Client: The target is a bacterial SRPBCC family protein, with this sequence: MRIRRRVSIEAAPETVWDVITDLRRASEWAPGFDDYPFISPDWPQQGSKATWRYHAGPLSFDFDLTITESLRGEALQITNRSLFGQGLEVYSFTNSGGITTVWYDGSDQPNEARLIEMMDRTMAGLKTYCERRAKEGSA

The starting minibinder is: NILAGMTKEELEKLYEKVPKELQRQIERMGKLLNKSGASSEVRSAFASAAFNAIDAVTEIFEEALAKK

The two are predicted to dock like this:
Amino acid sequence: MRIRRRVSIEAAPETVWDVITDLRRASEWAPGFDDYPFISPDWPQQGSKATWRYHAGPLSFDFDLTITESLRGEALQITNRSLFGQGLEVYSFTNSGGITTVWYDGSDQPNEARLIEMMDRTMAGLKTYCERRAKEGSA
Amino acid sequence: NILAGMTKEELEKLYEKVPKELQRQIERMGKLLNKSGASSEVRSAFASAAFNAIDAVTEIFEEALAKK
Repeated sequence: MRIRRRVSIEAAPETVWDVITDLRRASEWAPGFDDYPFISPDWPQQGSKATWRYHAGPLSFDFDLTITESLRGEALQITNRSLFGQGLEVYSFTNSGGITTVWYDGSDQPNEARLIEMMDRTMAGLKTYCERRAKEGSA
Repeated sequence: NILAGMTKEELEKLYEKVPKELQRQIERMGKLLNKSGASSEVRSAFASAAFNAIDAVTEIFEEALAKK
């Protein structure tokens, strides 16, 4: 399915982009994003790869990620591959008056409620975390 | 039910084995669907069925263990 979401964040677009791509700290704002068996040394450069291990109760499933476009504060495109297929996730960033709007456009994503709900929680957590960091950085 | 008659230790051993077998079967099916070029609708139905099976197994065992 195609999933489109947007969130408005009172932070610089580079700050938001850096938060999304810092996988080792993802669990601070996105519960469940705490197991990365592999992150390539060149992450988040274009062509770099990572593996996210999703825990569904006592089971686990790996999502293999490849960055296909990487422009700090402007654009991020990631292919994901798993047992549930391959999809494309496109993040774009617009900034007006100190507010960054993050546009997420995911194509060929599984039509599975639990994964969709996780995406919605993640986008909300991103907003709260980035706005808190922006306040702390300005103090 | 059969789980109510088991000890906590018996349930814990079974809960280690049953999810591992379920994971193997899900992985086998996912690989077959990927190799076959299955449609997005079939892959979404598979994802929903897999997560529903995981939830059912987890709920049954966690409820039984909570009563021990």

Consultant: All structures and effects discussed here come from a computational model, so real binding may differ.

Client: The first trial is N52V, in the binder's second helix. What happens?

Consultant: It is predicted to diminish binding. The binder's Asn52 forms a hydrogen bond with the target's Arg114, whereas valine has no polar group to offer and finds no lasting contact. Elsewhere, the binder's Asn34 loses its hydrogen bond to the target's Ser82 backbone, and its Phe51 separates from the target's Leu115. A polar side chain probably suits this spot beside arginine better. We keep the starting sequence as the working design.

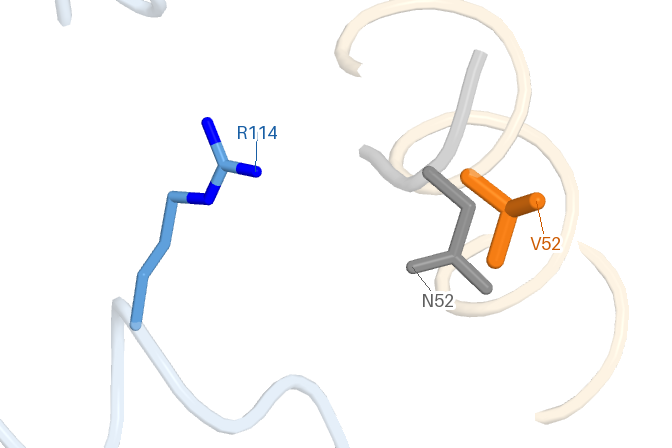
N52V is shown near the target's Arg114, with the old side chain in gray, the new one in orange and target residues in blue. In every panel, a dashed line is a polar contact in that particular model; the text follows the consensus of the predictions, so the two can differ.

Client: What about P19V with G30N, both in the first helix?

Consultant: The pair is predicted to diminish binding, so neither is kept. Val19 retains proline's contact with the target's Pro58 and adds Leu59, while Asn30 rests against the target's Leu83, which glycine only grazes. Other contacts form too, but the binder's Asn34 and Ser44 lose their hydrogen bonds to the backbone of the target's Ser82 and Asn111, respectively. That may outweigh the extra packing, though neither substitution can be singled out.

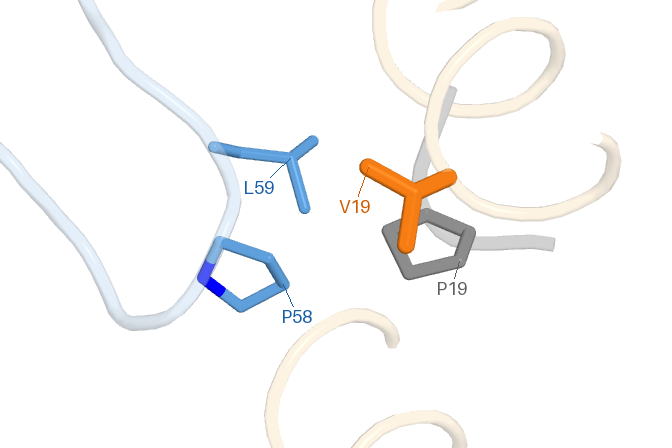
P19V is shown with the target's Pro58 and Leu59.

Client: How do E27Q and A47I fare together?

Consultant: They are predicted to diminish binding sharply, and the model no longer places the binder reliably. In the working design, which stays unchanged, Glu27 lies against the target's Leu83 and Ala47 against its Phe84. A branched isoleucine might crowd a space that fits alanine, but removing the charge at position 27 could also matter.

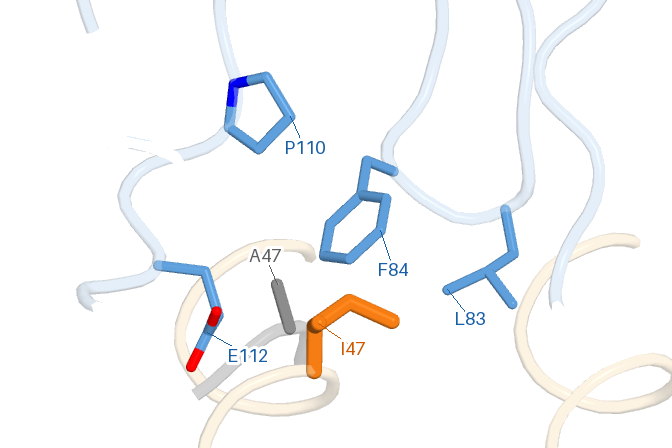
A47I is shown among the target's Leu83, Phe84, Pro110 and Glu112.

Client: And F46W, in the second helix?

Consultant: Binding is predicted to diminish greatly, so Phe46 stays. Its ring sits against Phe84 in a target loop, a natural pairing of aromatic groups. Tryptophan yields no dependable bound structure. Its larger double ring may not fit there, although that is only an inference.

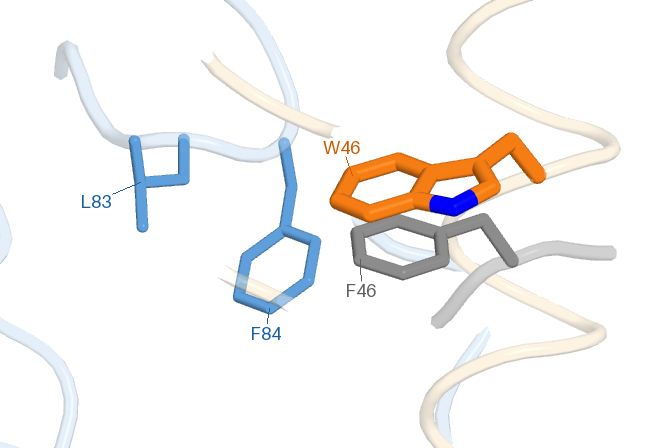
F46W is shown beside the target's Leu83 and Phe84.

Client: What comes of combining L22W and Q23H?

Consultant: This too is predicted to diminish binding severely, and we discard both. The binder's Leu22 and Gln23 both lean on the target's Leu59, and Gln23 also forms a hydrogen bond with the backbone of Ser60. Rigid rings might fit poorly against this target strand, but the model cannot settle on a binding arrangement, and either substitution could be responsible.

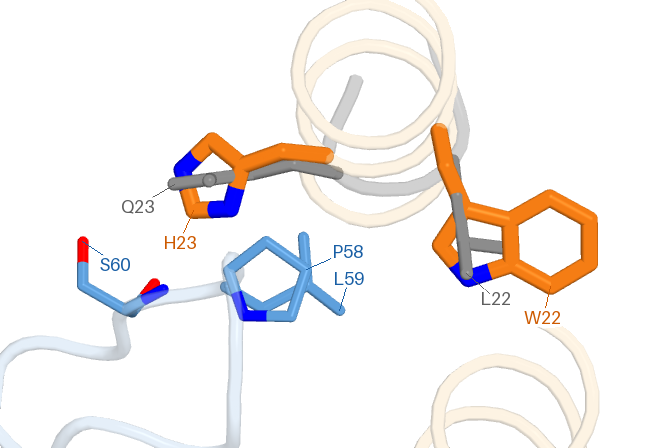
Q23H and L22W are shown with the target's Pro58, Leu59 and Ser60.

Client: The next trial pairs E27D in the first helix with R43N in the second. What is the result?

Consultant: Together they are predicted to boost binding, and both enter the working design. Asp27 only brushes the target's Leu83, where the longer glutamate makes fuller contact. Asn43 lies against the target's Phe84, whereas arginine meets Gly85. The binder's Phe51 also gains the target's Phe61, while its Tyr15 leaves Pro58. Shorter side chains may let the helices settle better around the target's aromatic residues, but the credit belongs to the pair.

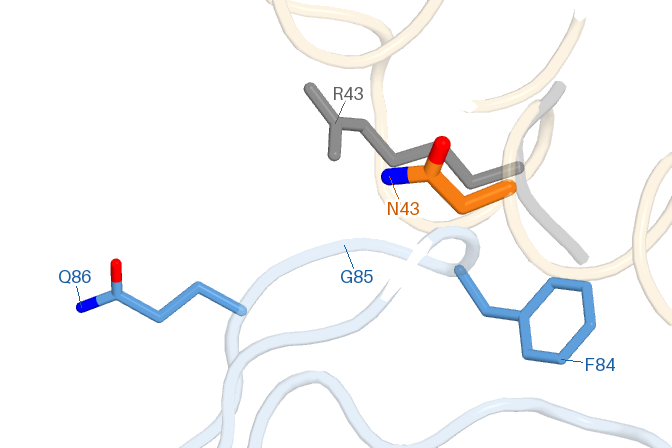
R43N is shown near the target's Phe84, Gly85 and Gln86.

Client: How does that design respond to Q23R plus N34Q?

Consultant: The combination is predicted to diminish binding substantially and is dropped. Arg23 preserves glutamine's contact with the target's Leu59 and its hydrogen bond to the Ser60 backbone, and also reaches Phe61. Gln34 bonds to the target's Ser82 backbone just as asparagine does. These contacts do not explain the decline.

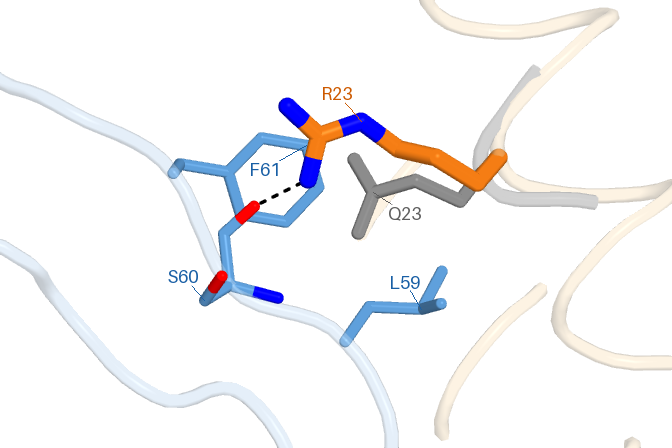
Q23R is shown alongside the target's Leu59, Ser60 and Phe61.

Client: What does F46H do?

Consultant: It is predicted to leave binding about the same, and the working design keeps phenylalanine. Phe46 now touches both Leu83 and Phe84 of the target. Histidine holds on to Phe84 alone, while the binder's Ala50 also comes against that residue. A flat ring of modest size seems to be enough here, even a more polar one.

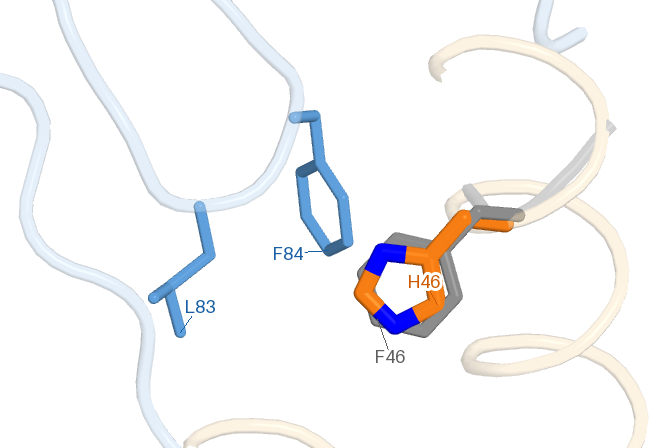
F46H is shown next to the target's Leu83 and Phe84.

Client: And Q23R by itself?

Consultant: On its own it is predicted to diminish binding, so Gln23 stays. Arginine again keeps the contacts with the target's Leu59 and Ser60 and adds Phe61. The binder's Asn52 regains a hydrogen bond to the target's Arg114, but its Phe46 loses Leu83. One possible reason for the decline is that a positive charge is costly beside these hydrophobic target side chains.

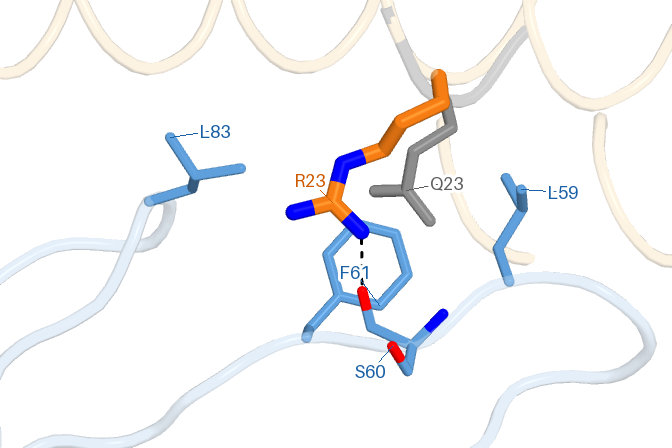
Q23R is shown with the target's Leu59, Ser60, Phe61 and Leu83.

Client: What happens with F46T?

Consultant: The substitution is predicted to diminish binding markedly and is not kept. Threonine makes no steady contact with the target, giving up phenylalanine's hold on Leu83 and Phe84. The binder's Ile26 also shifts from the target's Phe61 to Leu83, and its Ile54 loses Ala56. Taken with tryptophan and histidine, this suggests that position 46 needs a single ring, large enough to reach Phe84 without crowding it.

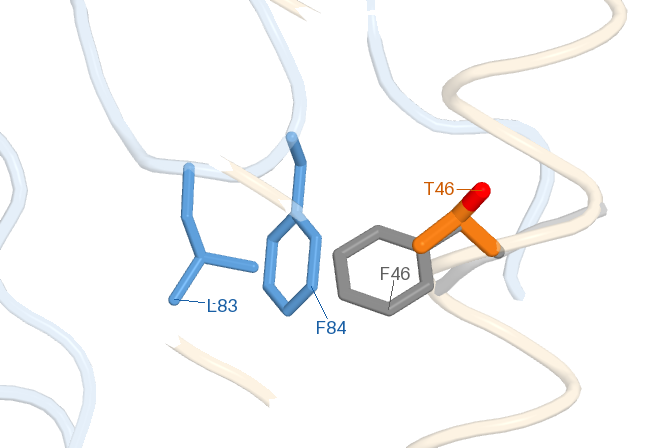
F46T is shown by the target's Leu83 and Phe84.

Client: How about S48N, in the same helix?

Consultant: S48N is predicted to boost binding, so it joins the working design. Serine forms a hydrogen bond with the target's Glu112. Asparagine instead rests against Glu112 and bonds to the backbone of Asn111, though the binder's Phe46 loses touch with the target's Leu83. The longer amide probably suits this loop because it can cover some surface while bonding to the main chain.

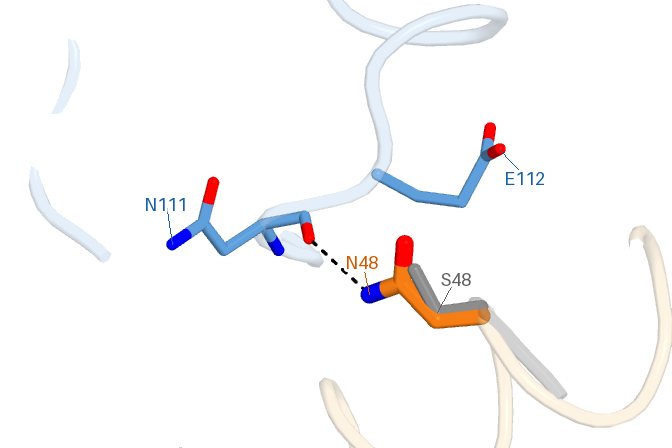
S48N is shown with the target's Asn111 and Glu112.

Client: What is the effect of N34L together with F51R?

Consultant: They are predicted to diminish binding drastically, leaving no trustworthy placement of the binder, and we keep neither. The binder's Phe51 nestles among the target's Tyr54, Ala56, Phe61, Phe84, Glu112, Arg114 and Leu115. Arginine would bring a charge into that largely hydrophobic site, close to another arginine. Leucine, meanwhile, cannot reproduce Asn34's hydrogen bond to the target's Ser82 backbone. Either could account for the loss.

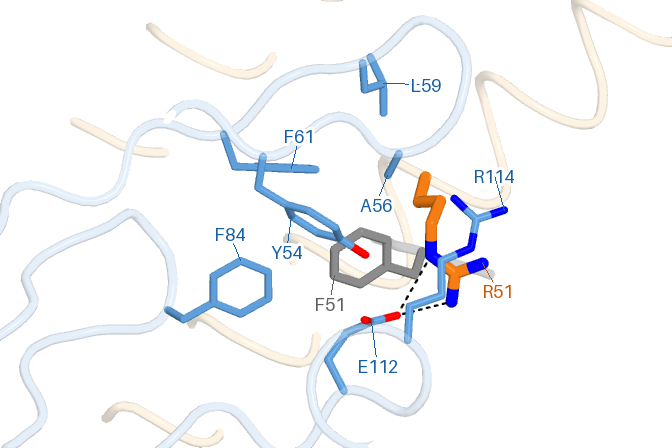
F51R is shown among the target's Tyr54, Ala56, Leu59, Phe61, Phe84, Glu112 and Arg114.

Client: What does Q23R do now that the binder carries Asn48?

Consultant: Here it is predicted to diminish binding strongly, and glutamine remains. As before, arginine keeps the target's Leu59 and the Ser60 backbone bond while adding Phe61. The binder's Ser40 also meets the target's Asp108. The contacts alone do not account for the drop, but every trial with Arg23 so far fits the idea that a neutral side chain is preferable here.

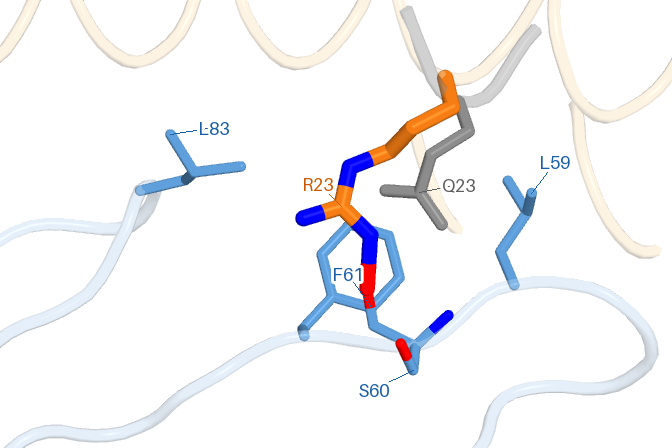
Q23R is shown near the target's Leu59, Ser60, Phe61 and Leu83.

Client: And N48K?

Consultant: Lysine is predicted to diminish binding, so Asn48 stays. Lys48 touches the target's Asn111 but loses asparagine's hydrogen bond to that backbone and its contact with Glu112. No salt bridge with Glu112 appears, despite the opposite charges. The length and hydrogen bonding geometry of asparagine seem to count for more than charge.

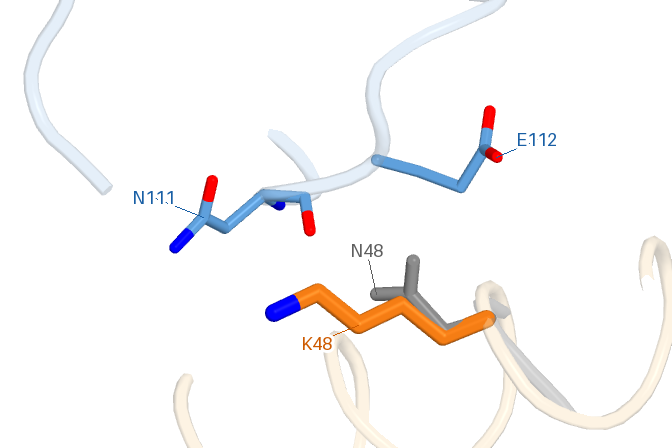
N48K is shown beside the target's Asn111 and Glu112.

Client: Back in the first helix, how does P19A fare?

Consultant: Binding is predicted to get a boost, and Ala19 goes into the working design. Like proline, alanine sits against the target's Pro58, and the binder's Phe46 recovers its contact with the target's Leu83. The local contact does not explain the gain. Alanine may favor the helix while staying compact, whereas proline lacks a backbone NH and the valine tried with G30N is branched and less suited to helices.

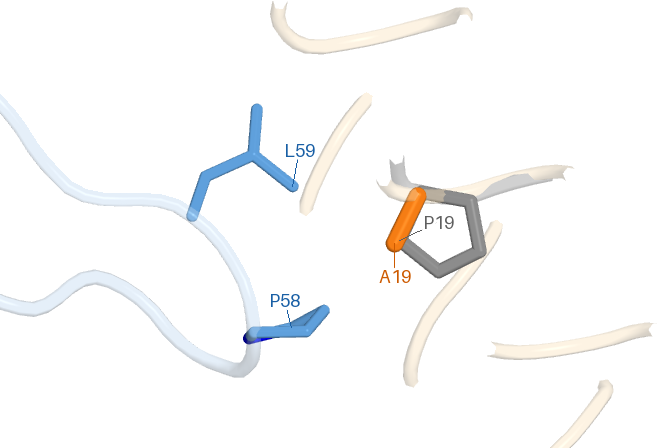
P19A is shown with the target's Pro58 and Leu59.

Client: What about I26H?

Consultant: It is predicted to diminish binding, and we retain Ile26. Isoleucine presses against the target's Phe61, while histidine only skims Leu59, Phe61 and Leu83. The binder's Ala50 gains contact with the target's Phe84, apparently without making up the difference. A polar ring probably fills this hydrophobic patch less well than isoleucine does.

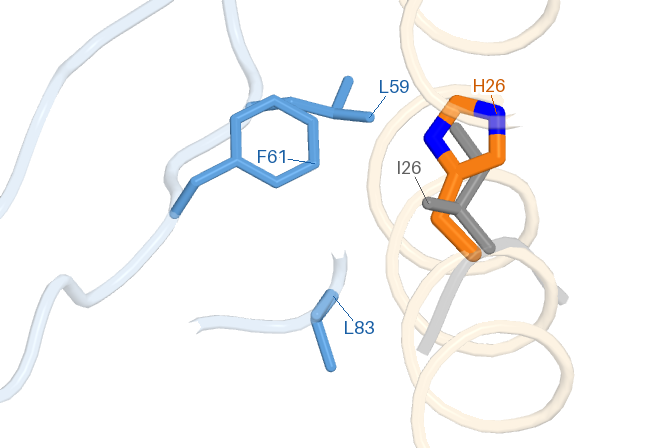
I26H is shown near the target's Leu59, Phe61 and Leu83.

Client: Which design comes out best overall?

Consultant: The one carrying P19A, E27D, R43N and S48N. Its interface is modelled with confidence, and it is predicted to bind far better than the starting design. Its sequence is: NILAGMTKEELEKLYEKVAKELQRQIDRMGKLLNKSGASSEVNSAFANAAFNAIDAVTEIFEEALAKK

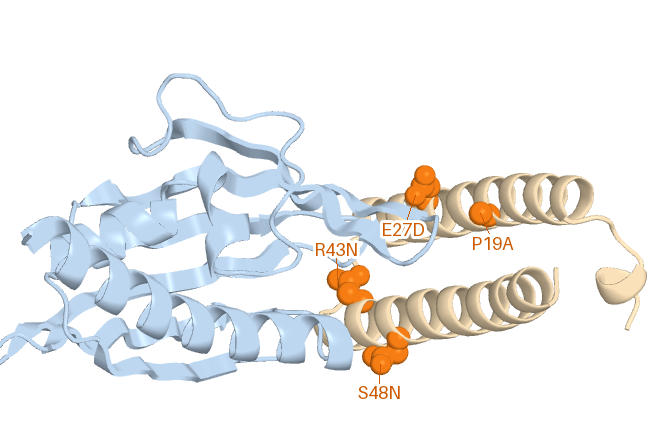
The final complex is shown with the target in pale blue, the binder in pale orange and the side chains that differ from the start as orange spheres.

Client: So what does this target want from a binder?

Consultant: The predictions favor a hydrophobic center, with the binder's Phe51 among the target's Tyr54, Phe61 and Phe84. Around it, the binder's Leu22, Ile26 and Ile54 cover the target's Ala56, Leu59 and Phe61. A single ring at binder position 46, phenylalanine or histidine, suits the target's Phe84, and alanine at 19 suits its Pro58. The shorter Asp27 and Asn43 are favored as a pair.

At the edges, the predictions favor neutral polar side chains that bond to the target's backbone: Gln23 to Ser60, Asn34 to Ser82, and Ser44 and Asn48 to Asn111. The binder's Asp55 forms a salt bridge with the target's Arg114, though no trial tests it.

They argue against arginine at binder position 23, histidine at 26, tryptophan or threonine at 46, lysine at 48 and valine at 52. Bulkier residues at 22 and 47 and a charge at 51 also look risky, but those appear only in paired substitutions.